# An antibody Fv against the loops of an acylphosphatase

This site on an acylphosphatase from Eubacteriales poses a mixed chemical problem. A glycine-rich loop offers largely backbone, aromatic rings lie beside it, and acidic and basic side chains sit close together on a neighbouring loop and helix. A binder has to cover the nonpolar surface while finding partners for the polar groups it takes away from water.

The structures here are computed, and each outcome reflects a prediction about the interface rather than a measured affinity.

Target sequence: MSEIIRVHLNFKGYVQGVGFRYTAYHTAIMYGLTGWVKNEWNGSVTVEAQGNPAAIDMFIQKVKDGRFIEVLDMTKATIPLEDESSFQIRY

Starting Fv: VH: EVQLVESGGGLVQPGGSLRLSCAASGFTYEEDSMHWVRQAPGKGLEWVARINRKGGRTRYADSVKGRFTISADTSKNTAYLQMNSLRAEDTAVYYCSRINDDTPTGMEVWGQGTLVTVSS VL: DIQMTQSPSSLSASVGDRVTITCRASQDVDIWLAWYQQKPGKAPKLLIYSASTLQSGVPSRFSGSRSGTDFTLTISSLQPEDFATYYCQQDKSSSLTFGQGTKVEIK

This is the structural model for those sequences.
């Protein structure tokens, strides 16, 4: 039993059109996280991820190391928890 | 169906220049990257350069940096390889290929190749 | 750059043999390893992508596997049309690299 937090992440760089959303989806399922990932019209990618803090940190490292992905900047903020059971790709 | 056709190969002297073209027919995606891969006679495959359709991001093999420039004209569905300061070791068949960077696939589509010979 | 070391450089085999070709990456490439087949005078043909996923239209006798940075292409029962040169390629990095190739010859 571990604490649960929710974070808002924004990734900037070469992050769209490089399989980021599918990498995030697969990685979130692997680490038992809920939330969502979305491409933003400004070229960034936003993730909300909820779960164990260590799992969230591993998720961040894994997506940064994804195929063709080059993260140049990232923001992270803790946000209120949500009642959800899945991780989804939003459009 | 996507088809790729290379052109512009030929005989050129060392120190010379040549421009290769890769014309794509069929639909393209903004997530596509276009690649040049070369093969010297009797040798293996060597990746040369890539360009992303969206944003025009480029990458080059160390062996060609500073001498080759990859570019694209999206209105003509064509990628180019400008080859300057050519050397004998640049002699090869040059293939173009495509990857959709947003999918897990590899180089599914290849052209027929165009021969570049660099000789005195 | 990520170096791909492919082995053997050549092998001789008979129709019906099980053939195994290995490829080692100099650093972690996750699953982003593809296998290509090339016959003389022809462009390469994609066989396997994402280490183990068979490309559409490729016979099921071809398979790929991964153990860490070691990748294997297996042909379960070699056919006459399989005599060719095989290349691995990492496409994890934006600077792609190929292995040196493995020539599969008839014994």
């Amino acid at each position: 039993m571990s604490e649960i937090i929710r974070v808002h992440l924004n990734f900037k760089g070469y992050v769209q059109g490089v399989g980021f959303r599918y990498t995030a989806y697969h990685t979130a399922i692997m680490y038992g996280l809920t939330g969502w990932v979305k491409n933003e019209w400004n070229g960034s990618v936003t993730v909300e991820a909820q779960g164990n803090p260590a799992a969230i940190d591993m998720f961040i490292q894994k997506v940064k190391d994804g195929r063709f992905i080059e993260v140049l900047d990232m923001t992270k903020a803790t946000i209120p928890l949500e009642d959800e059971s899945s991780f989804q790709i939003r459009y | 169906e996507v088809q790729l056709v290379e052109s512009g190969g030929g005989l050129v002297q060392p120190g010379g220049s040549l421009r290769l073209s890769c014309a794509a027919s069929g639909f393209t995606y903004e997530e596509d990257s276009m690649h040049w891969v070369r093969q010297a006679p009797g040798k293996g495959l060597e990746w040369v350069a890539r360009i992303n359709r969206k944003g025009g991001r480029t990458r080059y093999a160390d062996s060609v940096k500073g001498r080759f420039t990859i570019s694209a004209d999206t209105s003509k569905n064509t990628a180019y390889l400008q080859m300057n300061s050519l050397r004998a070791e640049d002699t090869a068949v040059y293939y173009c290929s495509r990857i959709n960077d947003d999918t897990p696939t590899g180089m599914e589509v290849w052209g027929q190749g165009t021969l570049v010979t660099v000789s005195s | 750059d990520i170096q791909m070391t492919q082995s053997p450089s050549s092998l001789s085999a008979s129709v019906g043999d099980r053939v195994t070709i290995t490829c080692r990456a100099s650093q972690d490439v996750d699953i982003w390893l593809a296998w290509y087949q090339q016959k003389p005078g022809k462009a390469p043909k994609l066989l396997i992508y994402s280490a183990s996923t068979l490309q559409s239209g490729v016979p099921s006798r071809f398979s790929g596997s991964r153990s860490g940075t070691d990748f294997t292409l297996t042909i379960s029962s070699l056919q006459p049309e399989d005599f060719a040169t095989y290349y691995c390629q990492q496409d994890k990095s934006s600077s792609l690299t190929f292995g040196q190739g493995t020539k599969v010859e008839i014994k």

Numbering runs sequentially along each chain and follows no antibody scheme. Binder residues carry VH or VL, and residues without a prefix belong to the target. Each mutant is made from, and compared with, the best design so far, which we call the incumbent.

In the starting model, CDR-H3 lies between the glycine-rich loop around G17 and the loop bearing R67 and F68. CDR-H2 reaches Y14, Q16 and E70, while the light chain meets K62, D65, R67 and F68.

## CDR-H3 and CDR-L3 around the R67 loop

Once VH T103P is introduced, the Fv is predicted to become neither a tighter nor a weaker binder, so the starting design stays. The threonine, in CDR-H3, hydrogen-bonds to R67 through its backbone, whereas proline gives that up and rests against Y22. VH E31 and VH N52 gain polar contacts around the glycine-rich loop as VH D102 and VH K54 lose some. The gains and losses appear to cancel.

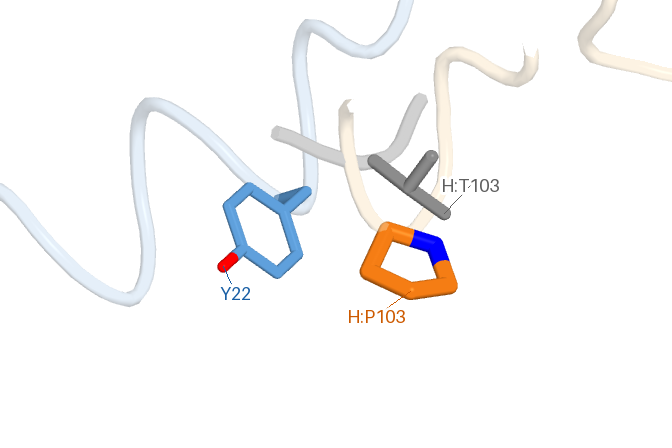
VH T103P beside target Y22, with the old binder laid onto the new pose, the old side chain gray, the new one orange and target residues blue. Only one of the repeated predictions is pictured each time, with dashes for its possible hydrogen bonds; the text counts only contacts that most of the models share.

With VH E31Q, VL D91S and VL K92R together, the computed verdict on binding is much worse. In the incumbent, VH E31 in CDR-H1 lies against G17, and in CDR-L3, VL D91 pairs with R67 and VL K92 with D65. The mutant cannot be placed reliably on the target, so there are no new contacts to read. Disturbing neighbouring salt bridges is a plausible cause, but the blame cannot be divided from this result.

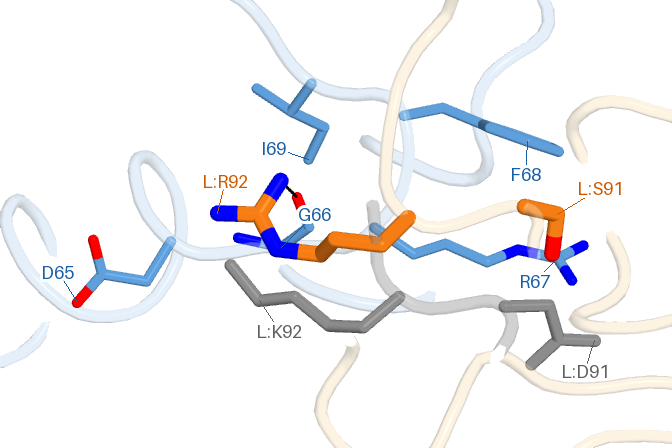
VL K92R and VL D91S beside the target stretch from D65 to I69.

If VL K92R is made alone, the Fv is expected to bind worse. Arginine keeps the main-chain hydrogen bond with F68 and bonds to the backbone of D65 and G66, but the lysine's salt bridge to D65 is gone. Contacts also reshuffle along the glycine-rich loop. The charge is unchanged, which suggests that the longer, flat-ended side chain presents it in a less useful place.

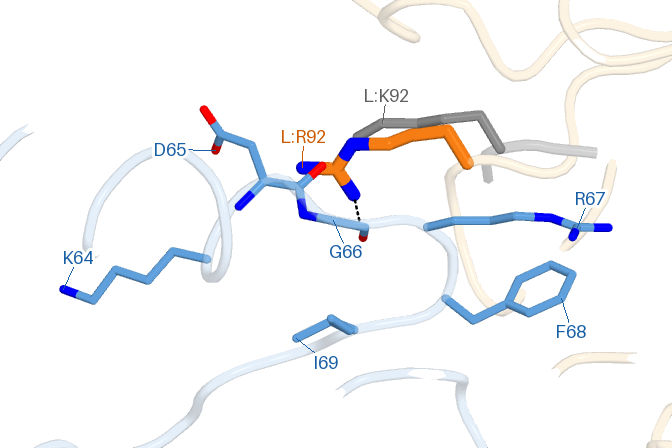
VL K92R with target residues K64 through I69, including D65 and G66.

Predicted binding after VH D102K, VL S93K and VL S94G is weaker. The aspartate in CDR-H3 bonds to the backbone of G17 and G19 and pairs with R21, while the lysine finds no stable partner. VL K93 only grazes F68 and E70, though VL G94 adds a backbone hydrogen bond to E70. Bringing a positive charge toward R21 is the likeliest liability, but that replacement is not tested alone.

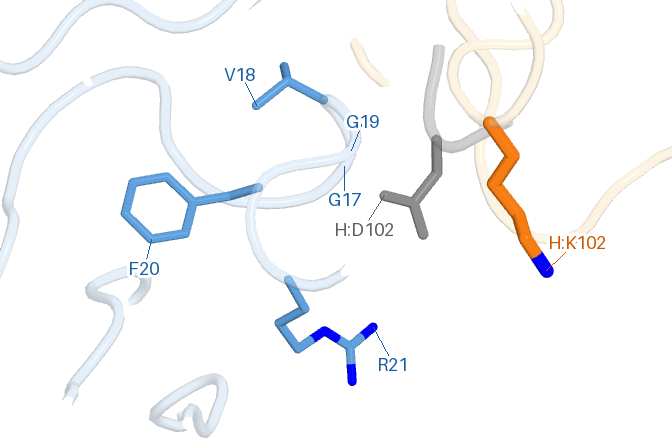
VH D102K beside the target segment from G17 to R21.

## The light chain facing K62 and D65

The VL D28S mutant's modelled affinity seems about the same as the incumbent's, and it is not carried forward. This CDR-L1 aspartate sits near the like charge of D65, and serine removes that apposition without making a lasting contact of its own. The bond from VH K54 to Q16 also drops out. Perhaps water already screens the two acids, leaving little repulsion to relieve.

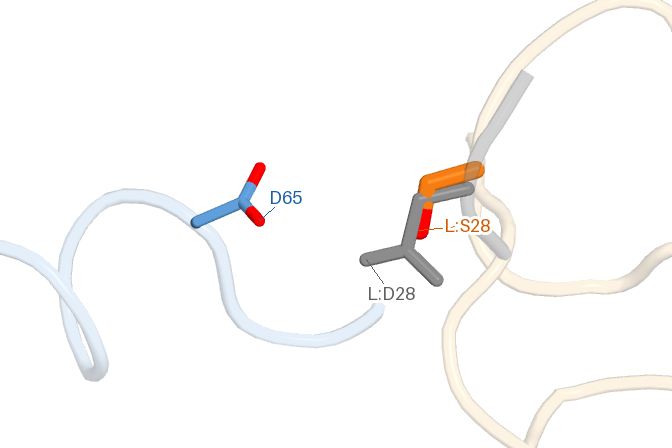
VL D28S near target D65.

Once VL D30E is introduced, the Fv is predicted to become a far weaker binder. The aspartate, also in CDR-L1, forms a salt bridge with K62 on the helix, and with glutamate the model no longer settles on a trustworthy complex. Only a methylene has been added, so the spacing may be tight, although the contacts do not explain an effect this large.

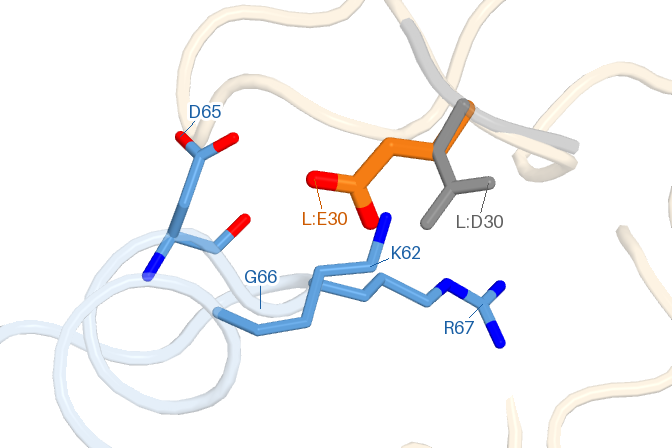
VL D30E, with the mutant laid onto the earlier design's pose, near target K62, D65, G66 and R67.

For VL K92S, the computed verdict is that binding worsens. The lysine lies along D65 and engages both its carboxylate and its backbone, while the serine mutant's placement is too uncertain to interpret. Serine has neither the reach nor the charge for that salt bridge. Taken with the arginine result, this suggests that the position depends on shape and charge together.

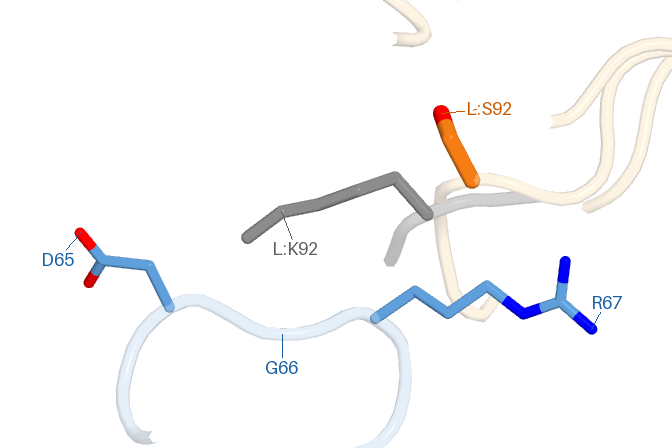
VL K92S beside target D65, G66 and R67.

## The heavy chain along the glycine-rich loop

If VH E31D, VH D101F and VL S52D are made, the Fv is expected to bind less well. Beforehand, VH E31 touches G17, VH D101 sits against V18 and F68, and VL S52 in CDR-L2 has no regular partner. No dependable arrangement emerges for the mutant. Phenylalanine might seem a natural match for those nonpolar neighbours, but it may be too bulky, and either new aspartate could also contribute.

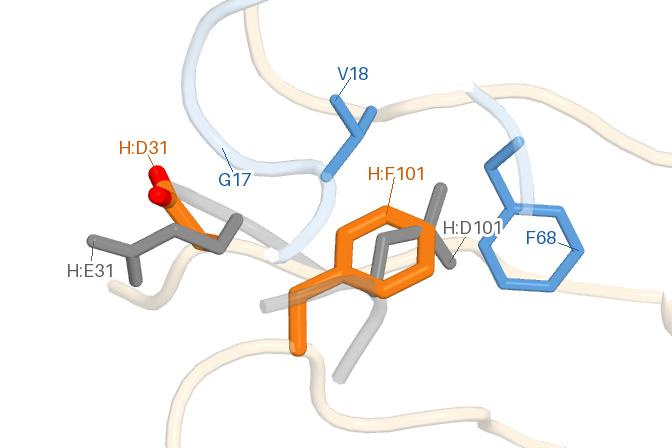
VH D101F and VH E31D, with the mutant laid onto the earlier design's pose, near target G17, V18 and F68.

Predicted binding after VH R57Y, VH D102S and VL D91E is stronger, and this mutant becomes the incumbent. In CDR-H2, tyrosine gives up the arginine's salt bridge to E70 but keeps the contact with Y14, extends onto V18 and hydrogen-bonds to the backbone of Q16. VH S102 leaves the aspartate's polar network and lies against Y22, while VL E91 only brushes R67 and F68 in this model.

Meanwhile VH E31 takes up G19 and R21, and VH N52 bonds to the backbone of G17, so the aspartate's former partners are still served. The tyrosine's combination of ring and hydroxyl is an attractive explanation, but the gain belongs to the three replacements as a set.

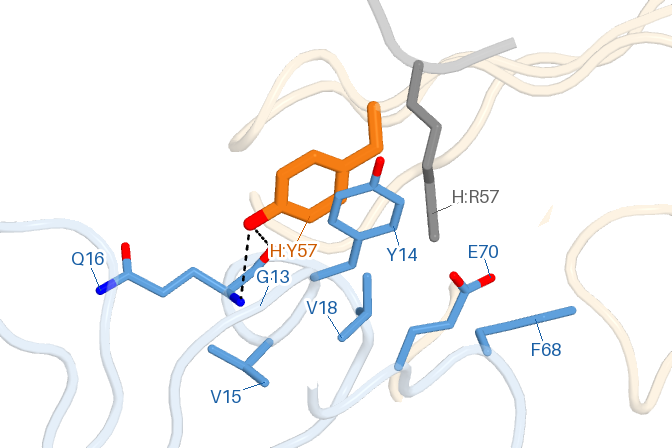
VH R57Y among target residues including Y14, Q16, V18, F68 and E70.

The VH D101S mutant's computed affinity appears higher than the incumbent's, so the serine is carried forward. It keeps the contacts with V18 and F68, although a backbone hydrogen bond to R67 goes. Elsewhere VH E30 reaches N39, VL K92 regains its close pairing with D65, and VH N52 releases G17. A carboxylate is costly to strip of water beside nonpolar groups, and a small neutral residue probably fills the space more cheaply.

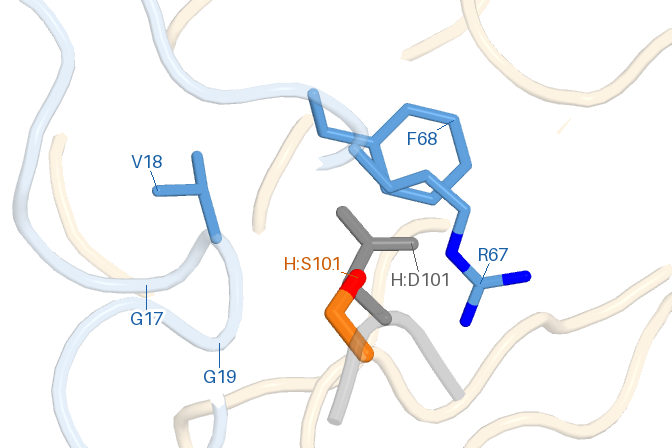
VH D101S with target G17, V18, G19, R67 and F68.

## Charge pairs at D65, R21, K62 and E70

Once VL K92M is introduced, the Fv becomes a weaker binder in the prediction. Methionine roughly mimics the lysine's aliphatic stem, yet it loses the salt bridge and hydrogen bonds and merely skims D65, R67 and F68. A new contact between VL E91 and F68 evidently does not compensate. With arginine, serine and methionine all falling short, the lysine's terminal amine and its placement look important.

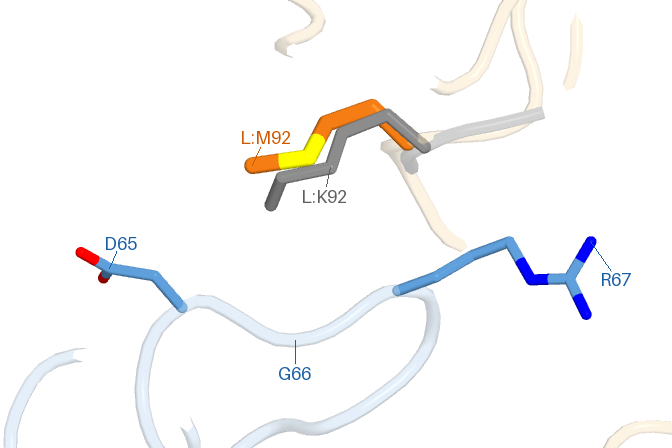
VL K92M next to target D65, G66 and R67.

With VH E30M, VH S102D and VL D30A, the modelled verdict is that binding worsens sharply. Methionine abandons the glutamate's links to R21 and N39, and alanine cannot pair with K62. The restored VH D102 only grazes Y22 and recovers none of its original network. The whole Fv shifts, with VH E31 losing its hold on G17 through G19 while VH N52 and VH Y57 make new contacts nearby. Removing salt bridges on both chains may be what lets it move, though no replacement is isolated.

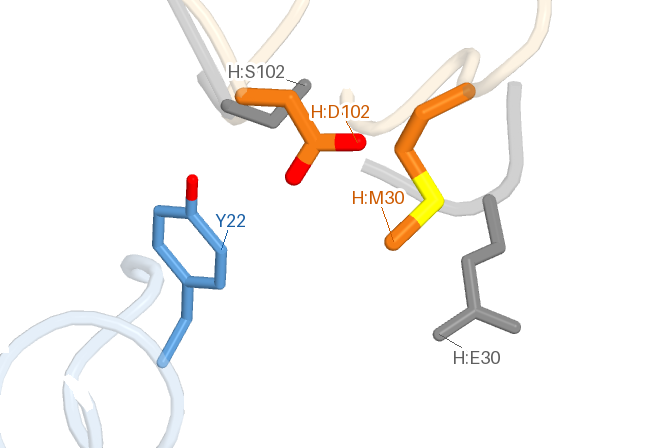
VH E30M and VH S102D with target Y22, the old binder laid onto the new pose.

If VH R59L is made, the Fv is predicted to bind worse. This CDR-H2 arginine lies against Y14 and pairs with E70, and leucine holds on to neither. The bond from VL S94 to E70 and the bridge from VL D30 to K62 also disappear, despite small gains around R67 and F68. Since VH R57 has already become tyrosine, the replacement probably deprives E70 of its remaining positive partner.

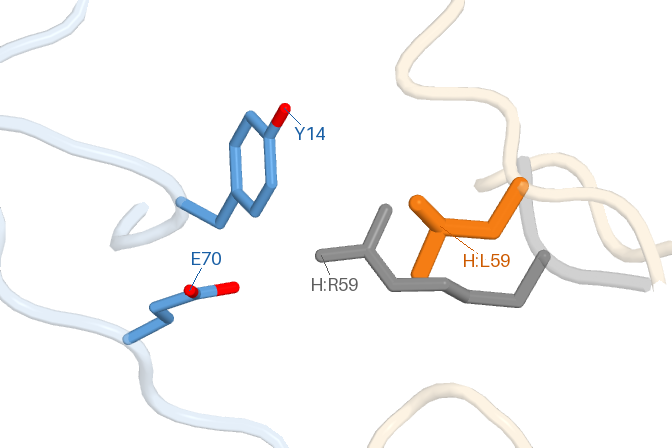
VH R59L beside target Y14 and E70.

## CDR-L1 at R67 and the heavy chain at G17

Computed binding after VL W32Y is weaker. Both rings lie against R67, and no other contact changes, so the contacts alone do not explain the result. A reasonable inference is that the larger indole offers the arginine more surface and a better cation–π partner than a phenol does.

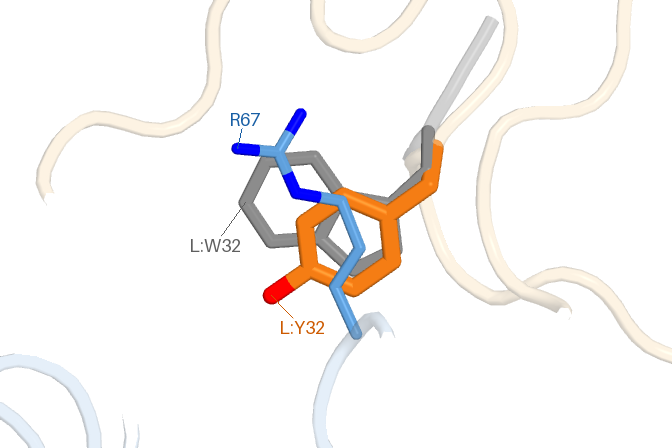
VL W32Y against target R67.

For the mutant carrying VH E31D, VH S101N and VL W32Y, predicted affinity seems lower than the incumbent's. The shorter VH D31 keeps G17 and R21 but loses the glutamate's hydrogen bonds to the backbone of V18 and G19. VH N101 stays against V18 and F68 and adds a bond to the G17 backbone, while VL Y32 still meets R67. Because the tyrosine is unfavorable alone, we cannot tell whether the heavy-chain replacements help or hurt.

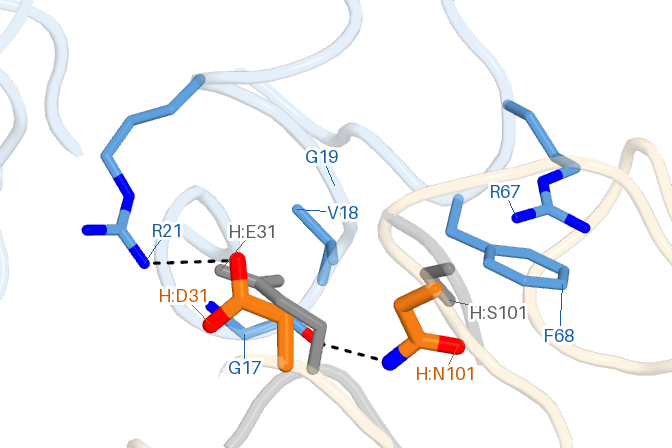
VH S101N and VH E31D near target G17, V18, G19, R21, R67 and F68.

Once VH E30M, VH N52G and VL W32A are introduced, the Fv is expected to become a much weaker binder. These remove the acid that engages R21 and N39, an asparagine lightly touching G17 and V18, and the ring against R67. The model finds no convincing placement for the mutant. If tyrosine is already a poor substitute for VL W32, alanine is probably poorer, but the other losses may add to it.

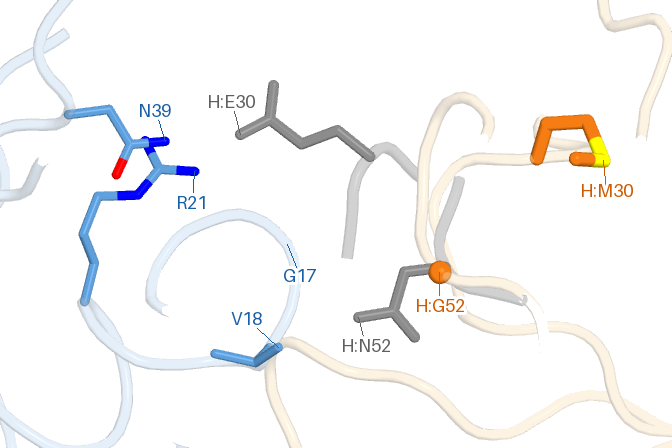
VH E30M and VH N52G, with the mutant laid onto the earlier design's pose, near target G17, V18, R21 and N39.

## The helix bearing R21 and Y22

For VH T103P, now made in the incumbent with serines at VH 101 and VH 102, the computed verdict is improved binding, and the proline is kept. It again trades a backbone bond to R67 for contact with Y22. This time the backbone of VH N100 picks up R67, and VL L96 closes against F68, although VH E30 loses N39 and VH E31 its bond to V18. The same replacement makes no clear difference in the starting design, so the intervening changes presumably let the loop reach Y22 while making up the lost bond.

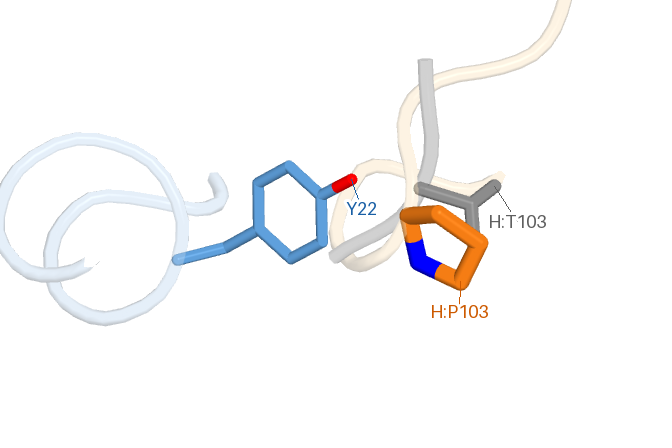
VH T103P beside target Y22.

If VH E30D is made, the Fv is predicted to bind about equally well, and the incumbent keeps its glutamate. The salt bridge to R21 gives way to a glancing approach to G17 and R21. That may cost little because neighbouring VH E31 also pairs with this arginine.

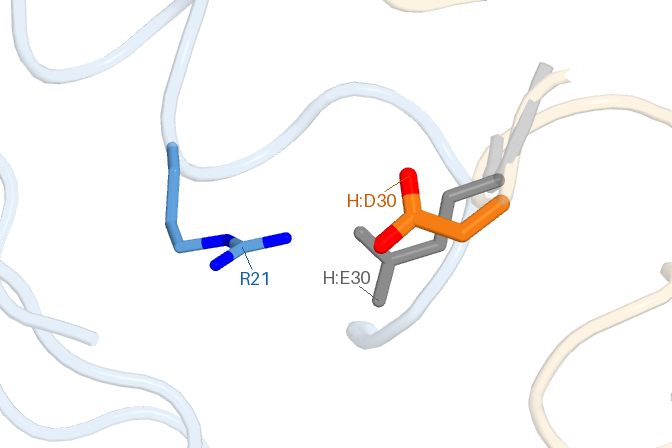
VH E30D near target R21.

## The interface as a whole

The best design carries VH R57Y, VH D101S, VH D102S, VH T103P and VL D91E. It is predicted to bind far better than the starting Fv, and its interface is modelled with confidence.

Final Fv: VH: EVQLVESGGGLVQPGGSLRLSCAASGFTYEEDSMHWVRQAPGKGLEWVARINRKGGYTRYADSVKGRFTISADTSKNTAYLQMNSLRAEDTAVYYCSRINSSPPTGMEVWGQGTLVTVSS VL: DIQMTQSPSSLSASVGDRVTITCRASQDVDIWLAWYQQKPGKAPKLLIYSASTLQSGVPSRFSGSRSGTDFTLTISSLQPEDFATYYCQQEKSSSLTFGQGTKVEIK

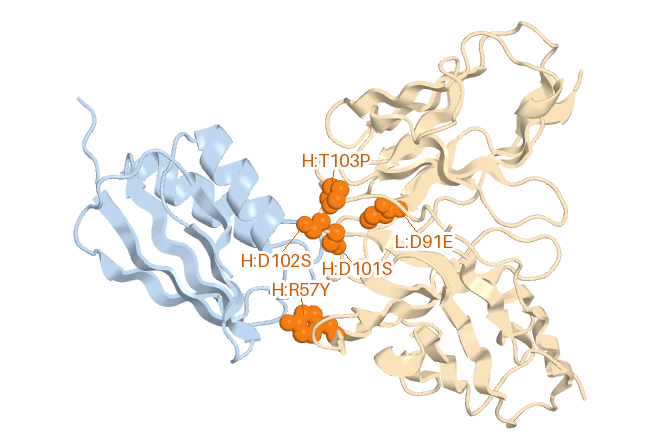
The whole final complex, with the target pale blue, the binder pale orange and side chains that differ from the start as orange spheres.

The predictions favor a binder that encloses R67 and F68. In the final model, R67 lies against the large ring of VL W32, pairs with VL E91 and bonds to the backbone of VH N100 and VH T105. F68 is surrounded by VH R50, VH I99 and VL L96.

Toward the glycine-rich loop and Y22, they favor compact, uncharged residues in CDR-H3: serine at VH 101 and, in that setting, proline at VH 103. Serine at VH 102 and a tyrosine at VH 57 spanning Y14 and V18 fit this picture, though they are supported only jointly with VL E91.

Charges are favored where they meet a specific partner. That means aspartate at VL 30 for K62, lysine at VL 92 for D65 (which it holds by the backbone in the final model), arginine at VH 59 for E70, and acids at VH 30 and VH 31 for R21, with some freedom of length at VH 30.

The predictions argue against swapping VL K92 or VH R59 for nonpolar residues and against shrinking VL W32. More tentatively, they disfavor a bulky ring at VH 101 or a positive charge at VH 102. Even replacements that preserve charge deserve caution, since glutamate at VL 30 and arginine at VL 92 both weaken predicted binding.